The target was a bacterial DUF669 domain-containing protein.

Target sequence: MPLKITATENTPLPTGEYRVELTAIELVDGQYGQQLRWTFAVHEHGKTLIVYSSPSPSLQSKCMRWASALLGRPIKAGETVDFEALVGRTAIATVVRKRKEDGTEYNAVDDLMPDSDGNPFQ

Starting minibinder sequence: GIKEALKEYKKFVKKLQKNLEKAFENGYDEDAEFLLDMVKDAGYETLDKLRANPKYSKKAVDKAQAKINKKIEEVKKLIEELEKKKQ

Co-folded model of the target and the binder:
């Protein structure tokens, strides 16, 4: 057994596109009201991204657009989406590196696109 | 009506604008993207309700959409203004 241990990577990911897998989604109470907390595992990088959206039922909302990307298809008006059933699906995330006022860097997710390799409807 | 729906939306946006200002004062400026998303989503929800009501003409709803879009742009400008002040 090799005696190599890789130190934990704390540096935000470079801006780019990444294959991500949804590992958890939770409805939480935040300081601005209820939020969906999305937990993504970033494939091949050993990193987790936690991002938030509002739980809006509008088809144009972030949460519905991201659900659509994970499903690999458009969501129909009136359709009920089981967000917990999205766990395990993949998408291509546009990840950006941003800087807070105090100089600390973090990652944000600008958008999700369907992942053709992970889409069960191909 | 449409006027009441817009009044309700504008009241909600005013609350979120105060939250944006507070976030920047307290060093939580990364919250700006989420707060802007809330403003947008509330606008989409308002328009969804207006479009679902056959009582309202497309022209009346389009005018409401323009007013909602203007509020979204005002919030974007507020965020830009607040980001400049932190320099």

All structures and outcomes described here are computed predictions, and none has been checked by experiment.

## Round 1: F34D

F34D, in the binder's second helix, was predicted to be neutral, and the starting design remained the running best. Phe34 had rested against target Tyr32, Gln35, Tyr52, Ser53 and Ser54. Aspartate gave up this broad contact for a salt bridge to target Lys62, and the binder shifted. Binder Asp31 lost its hydrogen bond to target Tyr32, while binder Lys15, Leu16 and Asp29 engaged target Gln31, Tyr32 and Lys100, respectively. These new interactions may have offset the missing ring.

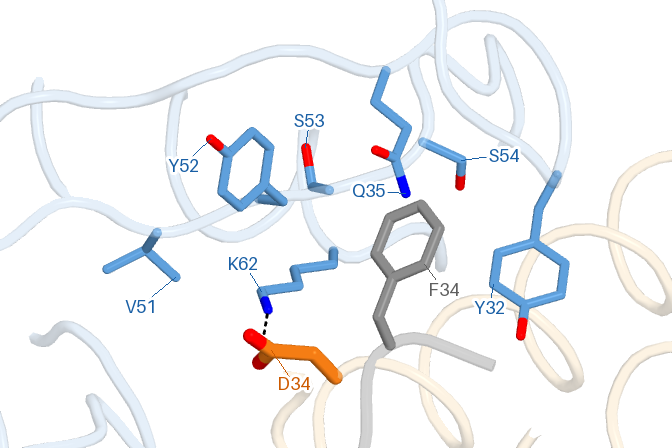
F34D near target Tyr32, Gln35, Tyr52 and Lys62, with the old side chain gray, the new one orange and target residues blue. These views use one predicted model apiece and draw its polar contacts as dashes; some don't hold up in repeat predictions, and the text doesn't count them.

## Round 2: E30W/K86T

The double mutation E30W/K86T came out behind in the prediction. Binder Glu30, early in helix 2, had lain against target Lys100 and Tyr106 and formed a salt bridge with the lysine. Tryptophan did neither and only grazed target Tyr32, which lost its contacts with binder Asn19 and Asp31. In helix 3, Thr86 kept little of Lys86's contact with target Glu101. The lost charge pair was a plausible cause, although the two mutations were not separated.

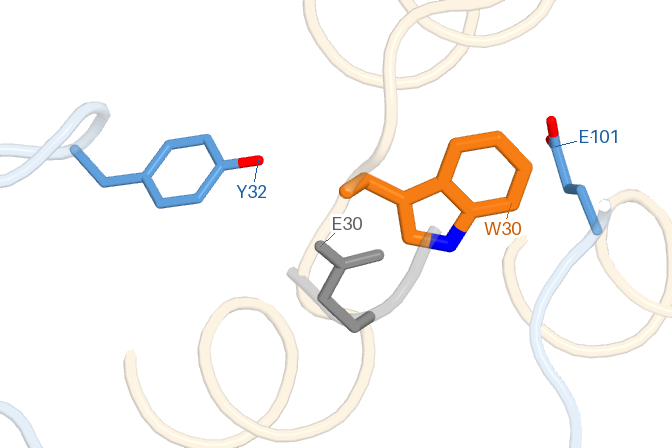
E30W with target Tyr32 and Glu101, the old binder superimposed on the new pose.

## Round 3: D29S

D29S was predicted to stabilize the complex and became the running best. At the start of helix 2, binder Asp29 had hydrogen-bonded to the backbone of target Glu101, at the price of bringing two negative charges together. Ser29 hydrogen-bonded to the same glutamate through both its backbone and its hydroxyl. Keeping a polar partner while removing its charge probably explained the gain, even though binder Glu30 now lay near that target carboxylate.

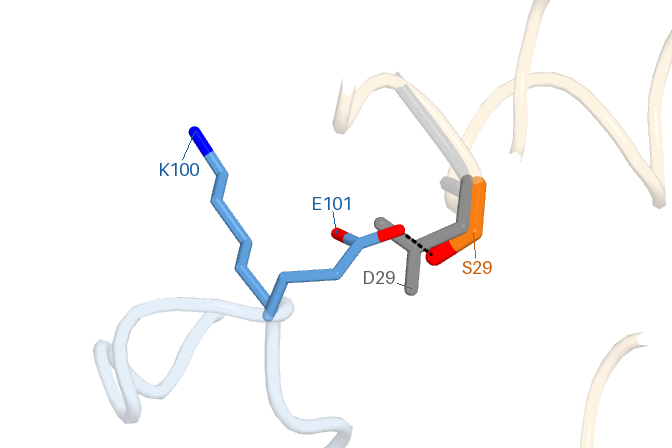
D29S beside target Lys100 and Glu101.

## Round 4: F24W/D41E

F24W/D41E was expected to reduce affinity sharply. In binder helix 1, Trp24 only brushed target Glu101, as Phe24 had. Midway along helix 2, Glu41 preserved the aspartate's hydrogen bond to target Ser54 and its contacts with Ser56 and Ser61, and added a hydrogen bond to the backbone of target Lys62. The contacts did not explain the decline. The longer acid may have fitted poorly against the target loop, but a cost from the tryptophan could not be excluded.

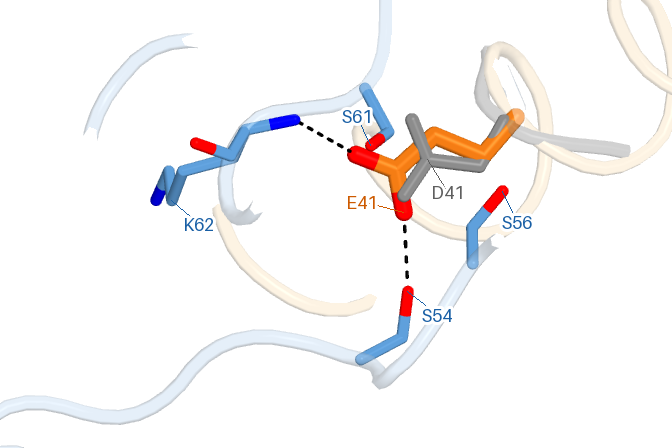
D41E among target Ser54, Ser56, Ser61 and Lys62.

## Round 5: A23M

A23M, in helix 1, gave a poorer predicted binder. Binder Ala23 had scarcely reached target Tyr32, whereas methionine settled against the ring. At the same time, binder Asp31 lost both its hydrogen bond and its close contact with that tyrosine. The larger side chain thus seemed to have displaced an existing partner, exchanging a specific polar interaction for a less useful nonpolar one.

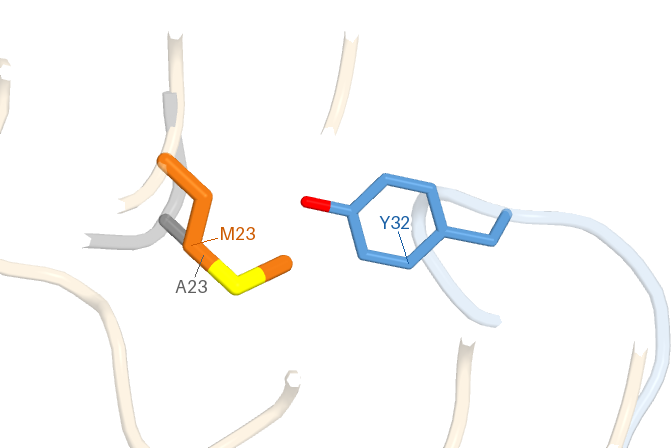
A23M next to target Tyr32.

## Round 6: Y28W/Y44Q

Y28W/Y44Q was predicted to be strongly deleterious. In the binder loop before helix 2, Tyr28 had made only glancing contact with target Glu101, and tryptophan leaned on target Gln31 instead. Farther along helix 2, Gln44 retained the tyrosine's contact with target Gln60 and also reached Ser58, but neighboring binder Glu45 no longer lay against target Pro57. Either the loss of aromatic surface at position 44 or the added bulk in the loop could have been responsible.

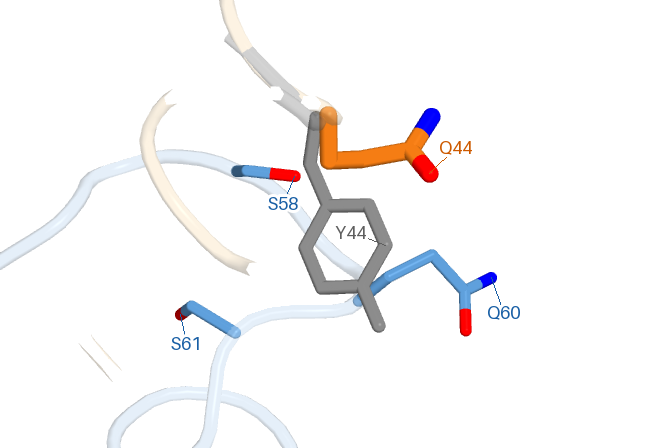
Y44Q with target Ser58, Gln60 and Ser61.

## Round 7: F34T/D41Q

F34T/D41Q fell far behind the running best in the prediction. The binder could not be placed reliably on the target, so no new contacts could be assigned. Threonine removed the ring that had spanned target Tyr32 and the adjacent strands, while glutamine lengthened the side chain facing target Ser54, Ser56 and Ser61. Since F34D had been tolerated, position 41 was a reasonable suspect, although a β-branched threonine can also weaken a helix.

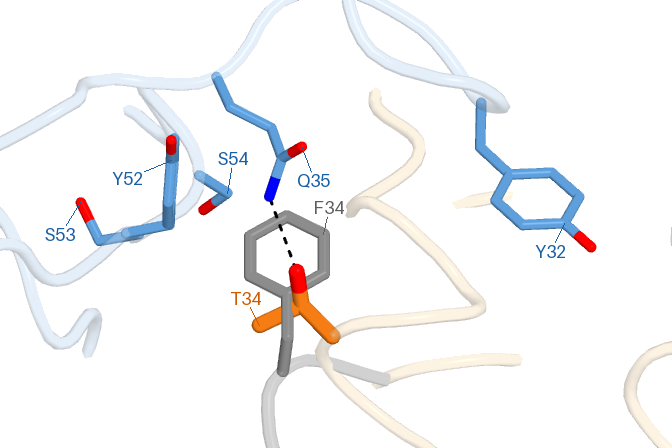
F34T with target Tyr32, Gln35, Tyr52, Ser53 and Ser54.

## Round 8: P54K

P54K left the predicted affinity essentially unchanged and was not kept. Binder position 54 lay in the loop between helices 2 and 3, and neither proline nor lysine made a persistent contact with the target. The added charge and backbone freedom apparently mattered little away from the interface.

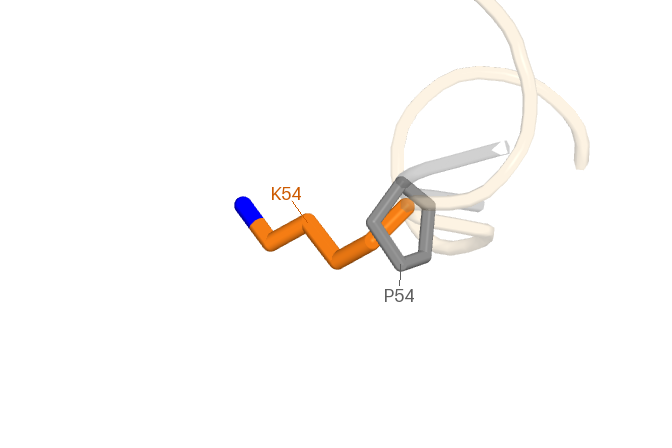
P54K, with no target residue near enough to be drawn.

## Round 9: D41Y

D41Y was predicted to destabilize the complex severely. Binder Asp41 had fitted against target Ser56 and Ser61 while hydrogen-bonding to Ser54, but with tyrosine there was no dependable binding arrangement. Because this mutation was made alone, it showed that a change at position 41 was enough to disrupt the modelled complex. The likeliest reading was that the serine-rich target loop had no room for an aromatic ring.

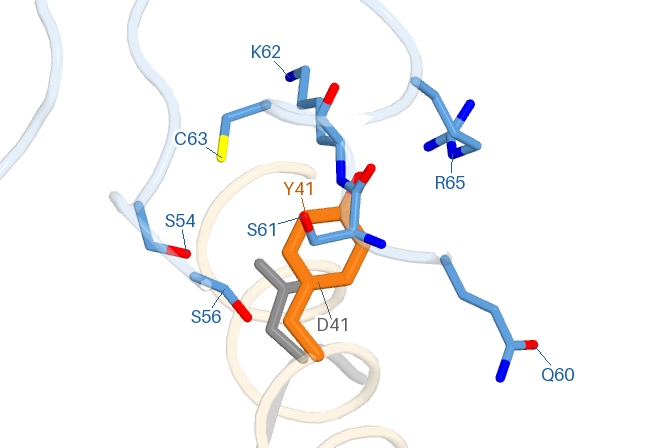
D41Y superimposed on the earlier design's pose, near target Ser54, Ser56, Ser61 and Lys62.

## Round 10: D31L/D41L

D31L/D41L produced a much poorer predicted binder. The two helix 2 aspartates had hydrogen-bonded to target Tyr32 and Ser54, respectively, which leucine side chains cannot do. The binder adopted a different pose, with its Leu31 against target Pro114, Pro120 and Phe121 and its Leu41 against target Leu59, Gln60 and Arg65. The leucines found nonpolar surface, but the move suggested that one or both polar side chains had helped to specify where the helix sat.

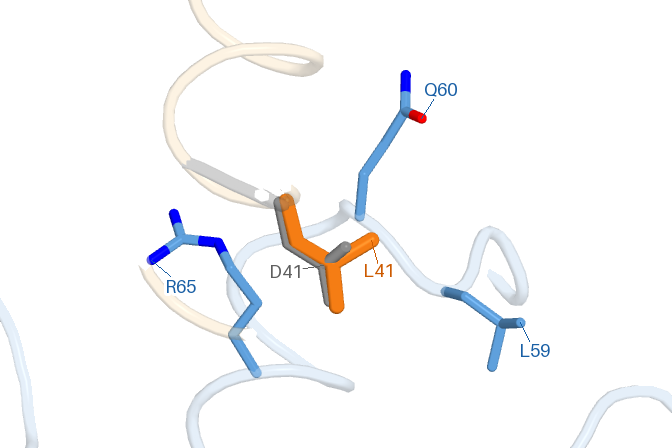
D41L with target Leu59, Gln60 and Arg65, the old binder superimposed on the new pose.

## Round 11: D48S

D48S was expected to reduce affinity. Late in helix 2, binder Asp48 had formed a hydrogen bond with target Ser58, whereas serine made no lasting contact with the target. A hydroxyl can form such a bond in principle, but here the shorter side chain probably could not span the gap.

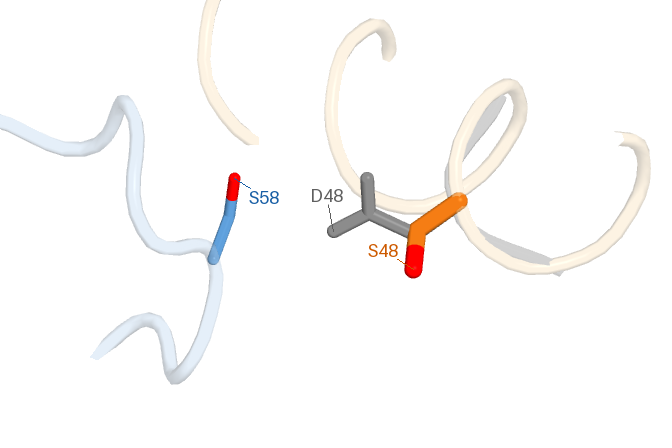
D48S opposite target Ser58.

## Round 12: D48E

D48E came out level with the running best in the prediction, so aspartate stayed. Binder Glu48 maintained the hydrogen bond to target Ser58 and also rested against that residue, while at the other end of the helix binder Glu30 lost its close packing with target Lys100. Together with D48S, this suggested that position 48 needed enough reach to present a hydrogen-bond acceptor, and that either acid could provide it.

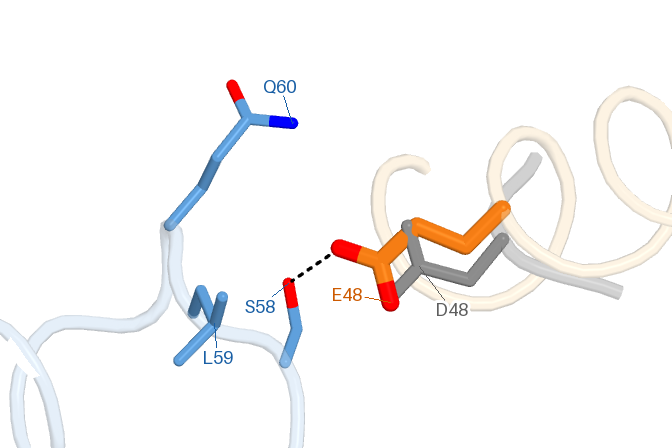
D48E alongside target Ser58, Leu59 and Gln60.

## Round 13: Y44R/E45N

For Y44R/E45N, the predicted effect was highly deleterious. In helix 2, binder Tyr44 had contacted target Gln60, and binder Glu45 had hydrogen-bonded to target Ser56 while lying against Pro57. The variant had no well-defined position on the target. It lacked an aromatic face and an acidic acceptor and carried a new positive charge, and the contributions of these changes could not be told apart.

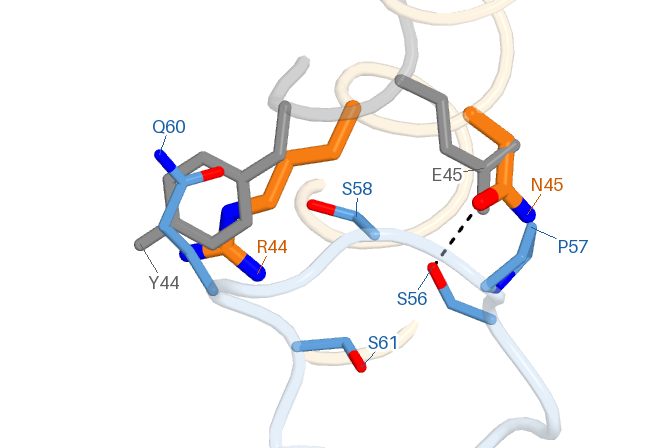
Y44R/E45N with target Ser56, Pro57, Ser58, Gln60 and Ser61.

## Round 14: E33D/K86Y

E33D/K86Y was expected to enhance affinity, and both mutations joined D29S in the running best. In helix 2, binder Glu33 had formed a salt bridge with target Lys98 but also approached target Asp110. The shorter Asp33 kept the bridge without that unfavorable neighbor. In helix 3, Tyr86 only skimmed target Glu101, which Lys86 had contacted more fully. Relief of charge repulsion was the more evident explanation, but neither mutation was tested alone.

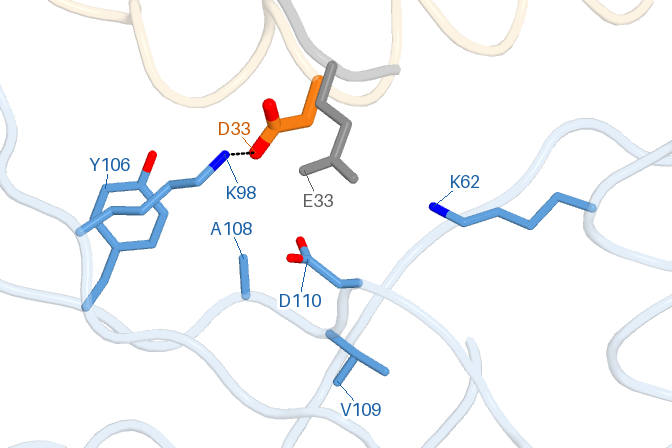
E33D near target Lys62, Lys98, Tyr106 and Asp110.

## Round 15: Y28K

Y28K was predicted to be neutral and was not carried forward. The tyrosine in this binder loop had been at the edge of contact with target Glu101, and lysine made only faint contact with target Gln31 and Glu101. No salt bridge appeared, perhaps because a flexible, exposed lysine gains little by exchanging water for a carboxylate.

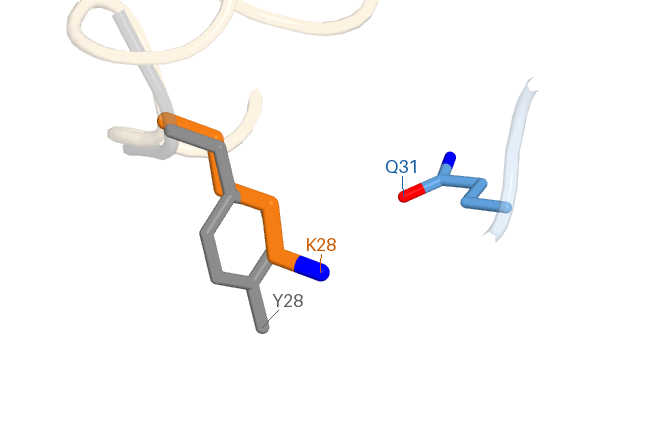
Y28K beside target Gln31.

## Round 16: A42M

A42M made neither a better nor a poorer predicted binder, and alanine was retained. Although binder position 42 belonged to helix 2, neither side chain engaged the target consistently. Adjacent binder Asp41 gained a hydrogen bond to the backbone of target Lys62, without evident benefit. The extra nonpolar surface presumably had no partner on the target.

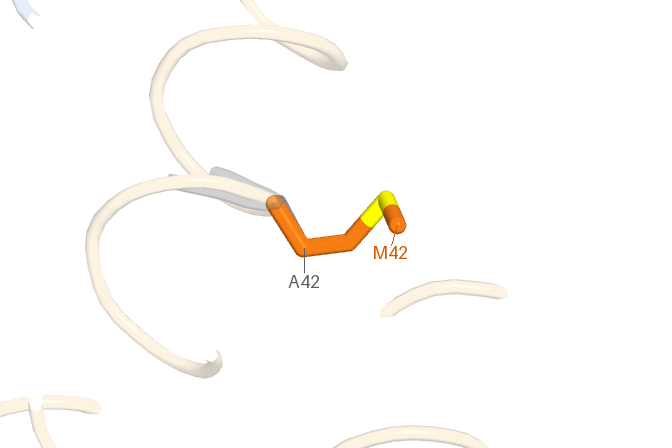
A42M, with no target residue within drawing range.

## Round 17: E30D

With E30D, affinity was expected to stay about the same, and the running best was unchanged. Like the glutamate, binder Asp30 lay against target Lys100 and Tyr106 and formed a salt bridge with the lysine. At this end of helix 2, the carboxylate appeared to matter more than its exact reach, possibly because the lysine could adjust.

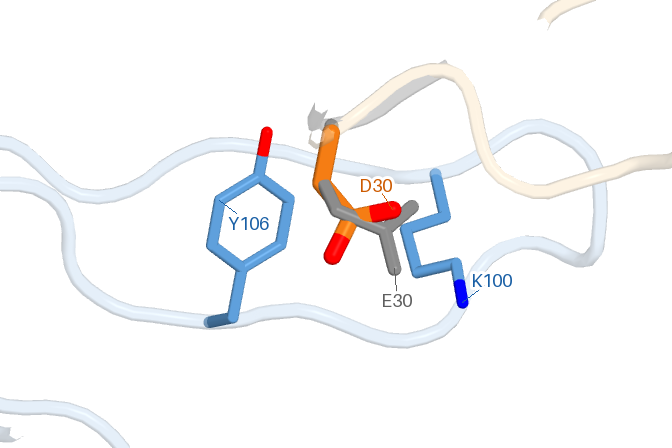
E30D with target Lys100 and Tyr106.

## Round 18: Q65E

Q65E had no appreciable effect on the predicted stability of the complex and was set aside. Binder position 65, in helix 3, had no sustained contact with the target as either an amide or an acid. As with P54K, a change of charge outside the binding face seemed to be tolerated.

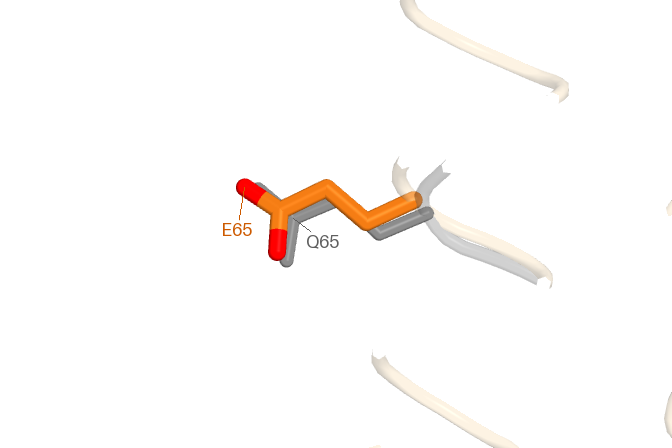
Q65E, with no target residue close enough to appear.

## Round 19: D41N

D41N came out ahead in the prediction and became the running best. In the preceding design, binder Asp41 had touched target Ser56 and Ser61 but no longer showed its hydrogen bond to Ser54. Asn41 kept those contacts and hydrogen-bonded to the backbone of target Ser54. Binder Asp37 also bonded to that backbone, giving up its salt bridge with target Lys62, and binder Tyr44 gained contact with target Ser61.

Asparagine is about the size of aspartate but can donate hydrogen bonds as well as accept them, which may have suited the loop's backbone. Every variant with a longer or bulkier residue here had fared much worse, consistent with a tight polar site, though only tyrosine had been tried alone.

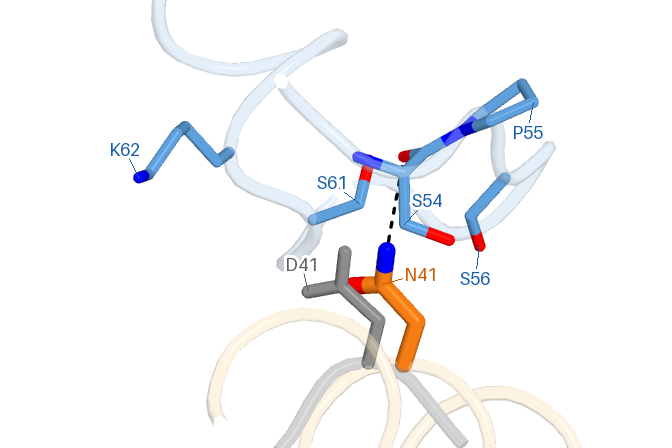
D41N among target Ser54, Pro55, Ser56, Ser61 and Lys62.

## The design and its target

The best design overall carried D29S/E33D/D41N/K86Y and was a far better predicted binder than the start, with a confidently modelled interface.

Final sequence: GIKEALKEYKKFVKKLQKNLEKAFENGYSEDADFLLDMVKNAGYETLDKLRANPKYSKKAVDKAQAKINKKIEEVKKLIEELEKKYQ

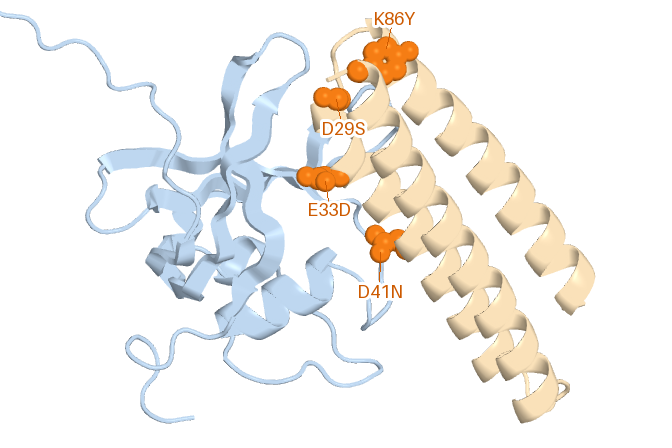
The whole final complex, with the target pale blue, the binder pale orange and side chains that differ from the start as orange spheres.

The predictions favored a largely polar helix 2 with side chains closely matched to the target in length and charge. At one end, they preferred a small, uncharged hydrogen-bonding residue at binder position 29 beside target Glu101. Either acid served at position 30 for target Lys100, and aspartate at position 33, tested only with K86Y, reached target Lys98 while avoiding Asp110.

In the middle, binder Asn19, Asp31, Phe34, Leu35 and Met38 surrounded target Tyr32, although Phe34 could be replaced by aspartate with a shift in pose. Along the target's serine-rich loop, the predictions favored a compact polar residue at binder position 41, best of all asparagine, and an acid at position 48 to reach target Ser58. They also supported keeping binder Tyr44 and Glu45, on the evidence of paired mutations only.

The changes to avoid, by these predictions, were bulk at binder position 41, crowding of target Tyr32 from position 23, and shortening position 48 to serine. Variants that replaced interface acids with hydrophobic residues also fell behind, and mutations outside the binding face offered no predicted gain.